Side-chain swaps in a minibinder for an antibiotic biosynthesis monooxygenase

A tyrosine on a helix, with methionines and acidic residues nearby, marked the binding site on this target, an antibiotic biosynthesis monooxygenase from Caldilineaceae. The binder was a 66-residue design with three helices. All structures and binding changes described here were computed, and none was measured in the lab.

Target sequence: MTDRIRMVAEFTVKPENLAAFKRLVGQIVDLVARNEPDALSYEWFFNDDESICTILEVYKDVPAVNAHMANVGPTLYEIMDVAPMTLLHVCGAVPDEMKPTIASMGGTVHTPFAGITREFVAA

Starting binder: MTRAEIESPAGQRQIKRAALMMFSEPLVAEYYRLVEEARRHNTRRTRRRIREIVGLLERLERLARR

Predicted starting complex, target first:
Amino acid sequence: MTDRIRMVAEFTVKPENLAAFKRLVGQIVDLVARNEPDALSYEWFFNDDESICTILEVYKDVPAVNAHMANVGPTLYEIMDVAPMTLLHVCGAVPDEMKPTIASMGGTVHTPFAGITREFVAA
Amino acid sequence: MTRAEIESPAGQRQIKRAALMMFSEPLVAEYYRLVEEARRHNTRRTRRRIREIVGLLERLERLARR
């Protein structure tokens, strides 16, 4: 069982806020790229009309999640201000002390069941 | 929270308040650790991070007031 913590979140974006949202996402991606070597994946995806944005996140471990919150908190808060976060799934062996905070944010915790993960490694 | 609660204005206010606490608590903890470290061994890197944390906390405060 890995220490990795994975997250899925959705943000609902109104047309009048779309430009600001894209700008803030660009800023947060840059902050993660520069300051978070243990954020293993951090990728944002739009649906067809750009009314819903989904983020897929992979962190090495719980300390990497905490580093993420310390690095991008204000920027992420501003994103939530222009686009409500309407889904949060936190997947992995989440410490019990984190569960009340996740629940208060409307999130749910999902424990590992089955799967494979492959790394891209040159042969 | 139910989906209806999450999507409601009251639910979103609650979610943002919870997020504010979650984002500020690690910064406050790091701030106190670095201030204690600076008493023993004050470096340019430590001073820079302390200033950065204060800026982040001030930004969170301004955003939360809106």

Each trial made one or more swaps in the binder and was compared with the baseline, the best design up to that point.

1. R59F replaced an arginine on the binder's third helix that lay against the target's Pro74, hydrogen-bonded to Thr75 and formed a salt bridge with Glu78. Predicted binding went down, and the swap was dropped. Phe59 only rested against Glu78. A phenyl ring offers neither a charge nor a hydrogen-bond donor, which probably made it a poor partner for this polar patch.

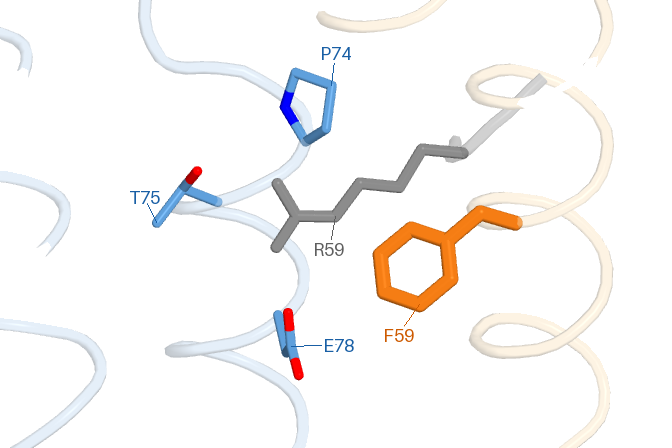
R59F beside target Pro74, Thr75 and Glu78, with the old side chain in gray, the new one in orange and target residues in blue. Each close-up shows one of several predicted models, with close polar atoms joined by dashes; the description keeps to bonds found in a majority of the models.

2. K16F and L63R were made together. Lys16, on the second helix, lay along the target's Tyr77 and Met80 and paired with Asp81, while Leu63, on the third, touched target Pro74, Tyr77 and Glu78. The pair fell far short of the baseline in predicted binding and was discarded. The binder could not be placed reliably, so the new contacts were unknown. Losing a salt bridge and putting a charge at a nonpolar contact were both plausible causes.

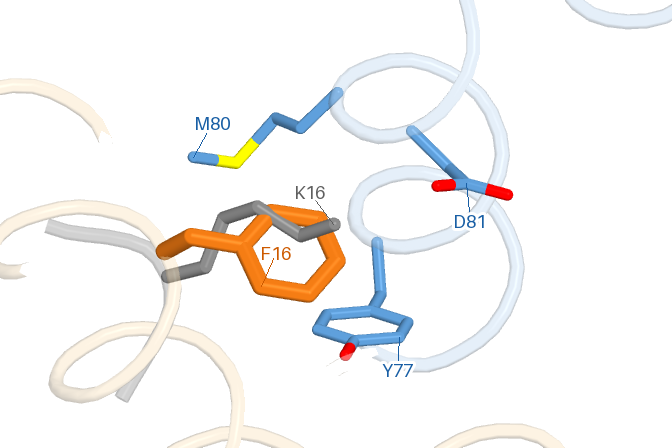
K16F with target Tyr77, Met80 and Asp81.

3. E30L changed a second-helix glutamate that had no lasting contact with the target. The swap kept predicted affinity at about baseline and was not adopted. Leu30 made no stable contact either, so the added hydrophobic surface apparently had nothing to cover.

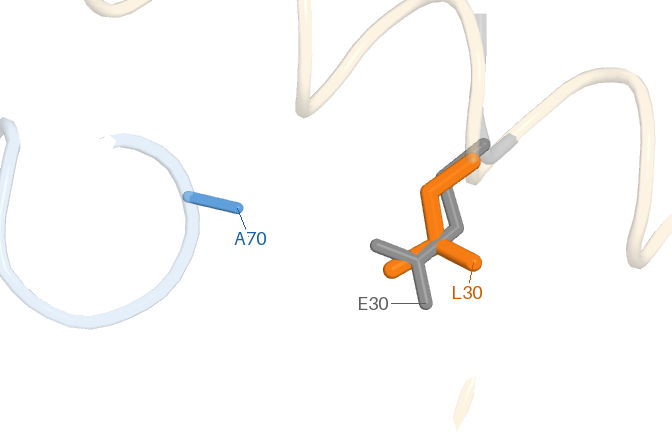
E30L near target Ala70.

4. M1H was combined with R59F. Met1, in the binder's opening loop, touched target Gly106, and Arg59 engaged Pro74, Thr75 and Glu78. In predicted binding, the variant was severely impaired, and the baseline stood. His1 still touched Gly106, Phe59 reached only Pro74, and the binder's Leu63 lost its contact with that proline. The drop exceeded that of R59F alone, suggesting an added cost from the histidine, though its own contacts did not show why.

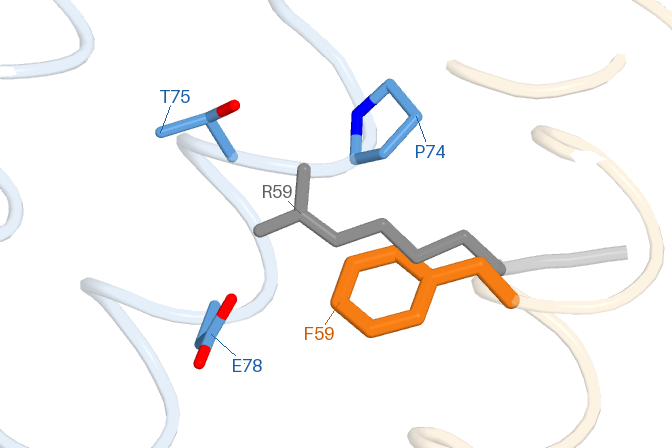
R59F with target Pro74, Thr75 and Glu78.

5. M22Y and F23A altered neighbors on the second helix. Met22 sat against the target's Met69, Thr101 and Met105, and Phe23 spanned Met69, Gly73, Leu76, Tyr77 and Met80. Predicted binding moved downward, and neither swap was kept. Tyr22 gained a hydrogen bond to target Asn66 but lost Met105, while Ala23 retained only Met69. Elsewhere, binder Ile15 reached Gly106 and Arg59 lost its bond to Thr75. Removing a large ring from a nonpolar hollow was a likely cost, but the swaps were not tested separately.

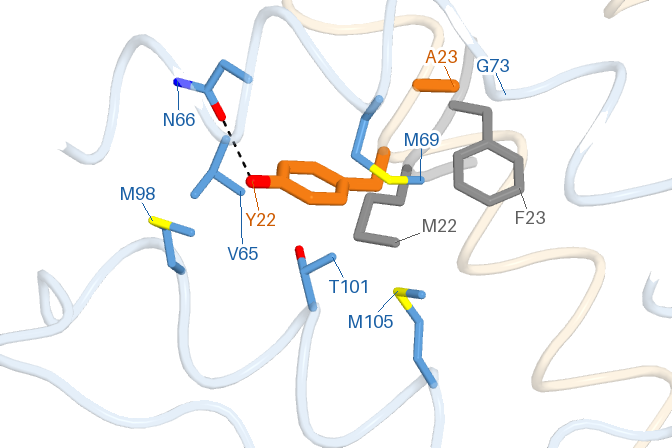
M22Y and F23A among target Asn66, Met69, Gly73, Thr101 and Met105.

6. K16L and L27H both fell on the second helix, where Lys16 met target Tyr77, Met80 and Asp81, and Leu27 touched Ala70. The pair underperformed the baseline in modelled binding and was set aside. Leu16 kept the same neighbors but could not form the salt bridge. His27 stayed on Ala70 and hydrogen-bonded to its backbone. The binder also lost the contact of Met1 with Gly106 and the bond from Arg59 to Thr75. The new hydrogen bond seemingly did not repay these losses.

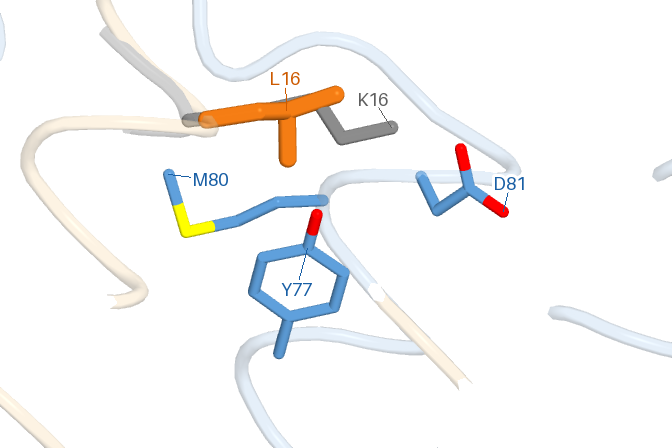
K16L with target Tyr77, Met80 and Asp81.

7. Q12E changed a second-helix glutamine that leaned on target Pro84 and hydrogen-bonded to the backbone of Met85. The swap lowered predicted affinity and was not retained. Glu12 still touched Pro84, and binder Ala64 picked up a contact with Tyr77, but the backbone bond was gone. Glutamate has nearly the shape of glutamine without its amide NH2, so the site probably needed a hydrogen-bond donor.

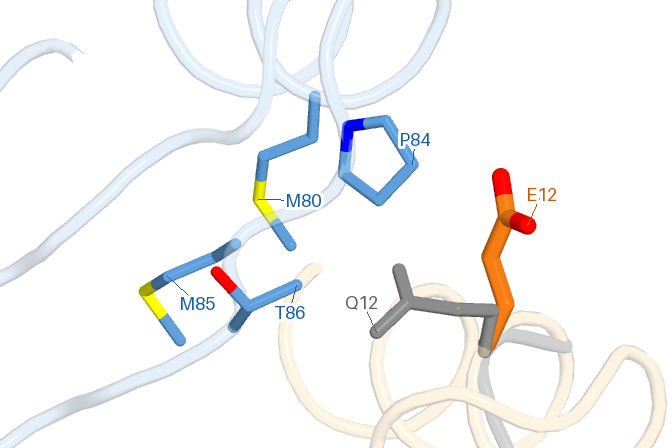
Q12E with target Met80, Pro84, Met85 and Thr86.

8. L20A and M21E were adjacent swaps on the second helix. Leu20 touched the target's Tyr77, whereas Met21 had no consistent partner. Modelled binding was improved, and this variant became the baseline. Ala20 still touched Tyr77, and Glu21 remained out of contact. The binder's Pro26 now met target Asn66 and Met69, and its Ala64 met Tyr77, although Arg59 lost its bond to Thr75. A smaller residue at position 20 may have let the helices settle closer, but neither swap could be credited alone.

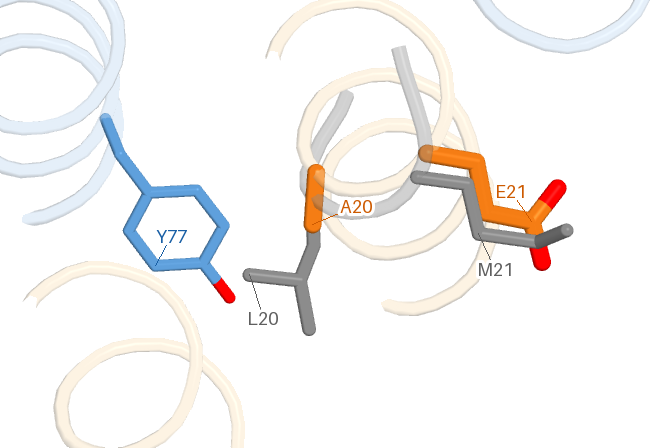
L20A and M21E near target Tyr77.

9. R49Y and L63M changed the third helix, where Arg49 only grazed target Ala70 and Leu63 rested on Pro74, Tyr77 and Glu78. Predicted binding dropped steeply, so the baseline stayed. Tyr49 found no regular partner. Met63 touched Tyr77 and Glu78, with a backbone hydrogen bond to the tyrosine, but lost Pro74. Binder Ala64 also left Tyr77, while Pro26 gained Ala70. Unbranched methionine may have fitted less snugly than leucine, though Tyr49 could have contributed.

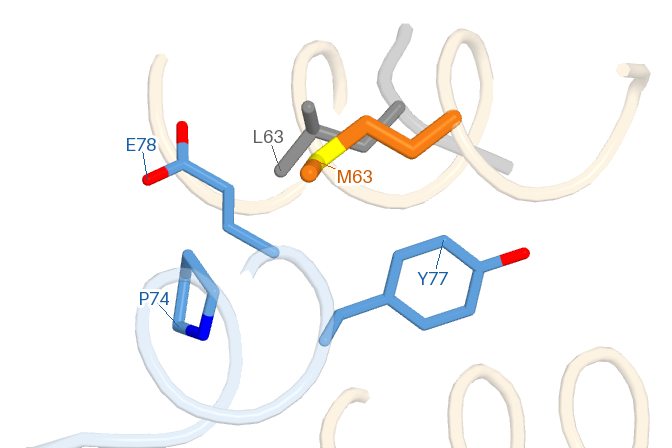
L63M with target Pro74, Tyr77 and Glu78.

10. L56K replaced a third-helix leucine that lay against target Pro74. The variant outperformed the baseline in predicted binding and took its place. Lys56 kept the proline contact and added a hydrogen bond to the backbone of target Asn71, while binder Pro26 came to touch Ala70. Lysine probably suited this spot because its carbon chain could do the leucine's job while its amino group reached a backbone carbonyl.

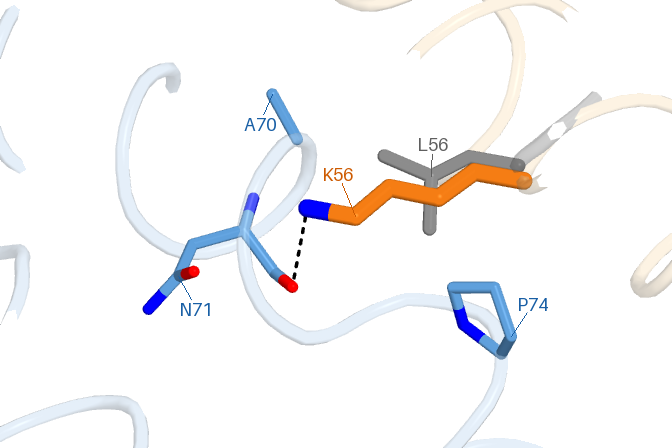
L56K with target Ala70, Asn71 and Pro74.

11. R65A shortened an arginine at the end of the third helix that did not regularly meet the target. Predicted affinity stayed roughly at baseline, and the arginine was kept. Ala65 was likewise out of contact, which suggested that this side chain mattered little to the interface.

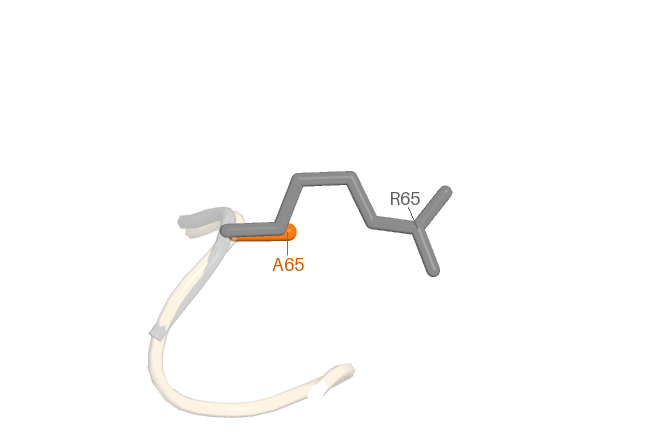
R65A, with no target residue close enough to be drawn.

12. R3I and I15H were tried together. Arg3, on the first helix, hydrogen-bonded to the backbone of target Thr86, and Ile15, on the second, sat on Met105. Computed binding was badly impaired, and both were dropped. Ile3 merely brushed Thr86. His15 touched Met80, Met85 and Met105 and bonded to the backbone of Met105. However, binder Met1 and Ile6 left Gly106, and Gln12 lost its bond to Met85. The missing arginine or a polar ring among methionines may have unsettled this end of the interface.

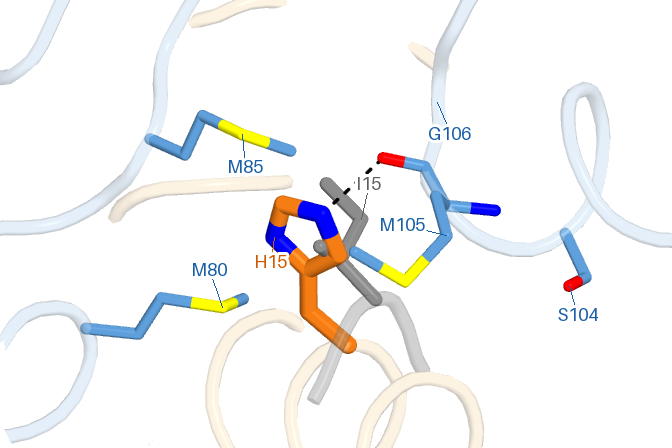
I15H among target Met80, Met85, Ser104, Met105 and Gly106.

13. L63I exchanged the third-helix leucine on target Pro74, Tyr77 and Glu78 for its isomer. Predicted binding fell sharply, and the leucine stayed. Ile63 touched only Tyr77. Isoleucine branches closer to the backbone and is less at home in a helix. As with methionine here, Pro74 was no longer reached, suggesting that leucine's shape mattered as well as its hydrophobicity.

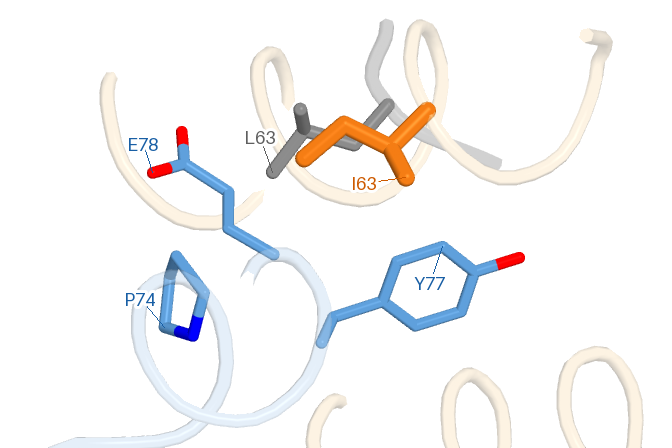
L63I with target Pro74, Tyr77 and Glu78.

14. P26A replaced a proline within the second helix that touched target Asn66, Met69 and Ala70. The variant surpassed the baseline in predicted binding and was carried forward. Ala26 kept Met69 and Ala70 but not Asn66, and binder Phe23 lost Met80, so the contacts did not explain the gain. Proline lacks the backbone NH that helices use for hydrogen bonding, and alanine may have steadied this one.

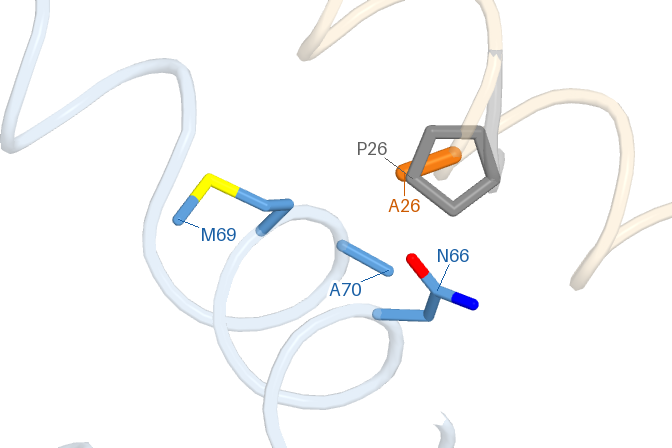
P26A with target Asn66, Met69 and Ala70.

15. Q14N shortened a second-helix glutamine that hydrogen-bonded to the backbone of target Ser104. The swap left expected affinity near baseline and was not taken up. Asn14 made only glancing contact with Ser104, so that bond apparently contributed little.

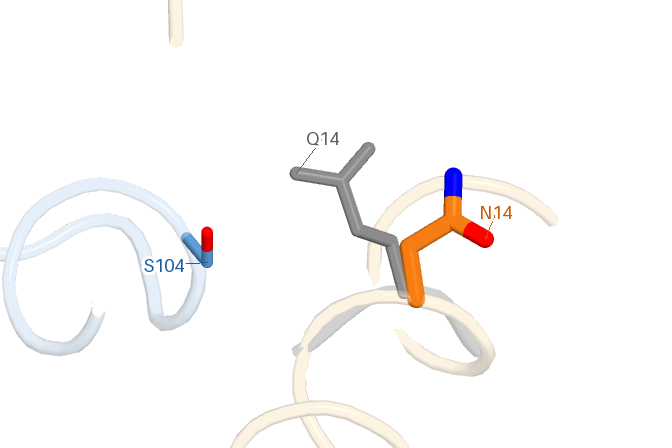
Q14N beside target Ser104.

16. F23V was paired with A26P on the second helix. Phe23 covered target Met69, Gly73, Leu76 and Tyr77, and Ala26 touched Met69 and Ala70. Predicted binding was greatly impaired, and the baseline held. Val23 reached only Gly73, and Pro26 just skimmed Asn66, Met69 and Ala70. Binder Lys16 lost Met80, while Lys56 gained a bond to the backbone of Ala70. Restoring proline undid the earlier gain, and valine was probably too small to fill the space left by the ring.

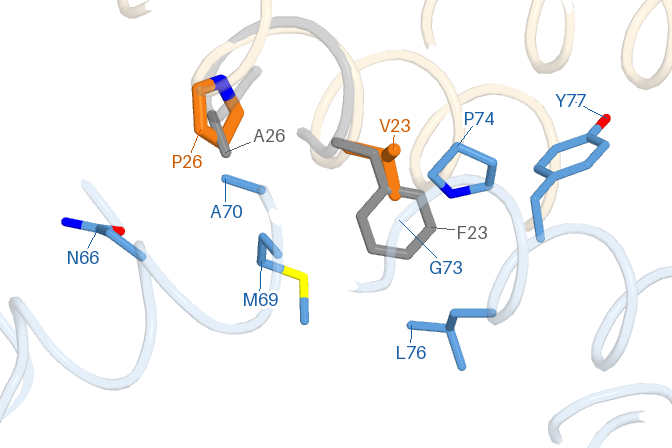
F23V and A26P with target Asn66, Met69, Ala70, Gly73, Leu76 and Tyr77.

The best design overall came from trial 14 and carried L20A, M21E, L56K and P26A. Its predicted binding was far better than that of the starting binder, and its interface was modelled with confidence.

Final binder: MTRAEIESPAGQRQIKRAAAEMFSEALVAEYYRLVEEARRHNTRRTRRRIREIVGKLERLERLARR

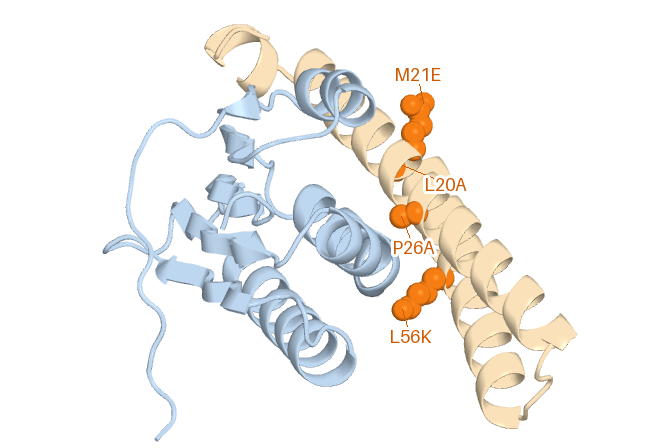
The whole final complex, with the target in pale blue, the binder in pale orange and the side chains that differ from the start as orange spheres.

Against this target, the predictions favored a nonpolar center. The binder's Phe23 lay over target Met69, Gly73, Leu76 and Tyr77, with Ile15 and Met22 on Met105, and Leu60 and Leu63 on Pro74 and Tyr77. They favored alanine over proline at binder position 26, and a small residue at 20, though that was tested only alongside Glu21.

Around this center, they favored positive charges and hydrogen-bond donors: binder Arg59 for target Glu78 and Thr75, Lys16 for Asp81, Lys56 for the Asn71 backbone and Gln12 for the Met85 backbone. Removing the charge at 59, making 12 acidic or reshaping Leu63 each weakened predicted binding. Shrinking Phe23 or replacing Lys16 also looked best avoided, on evidence from paired swaps. The swaps at binder positions 14, 30 and 65 made little predicted difference.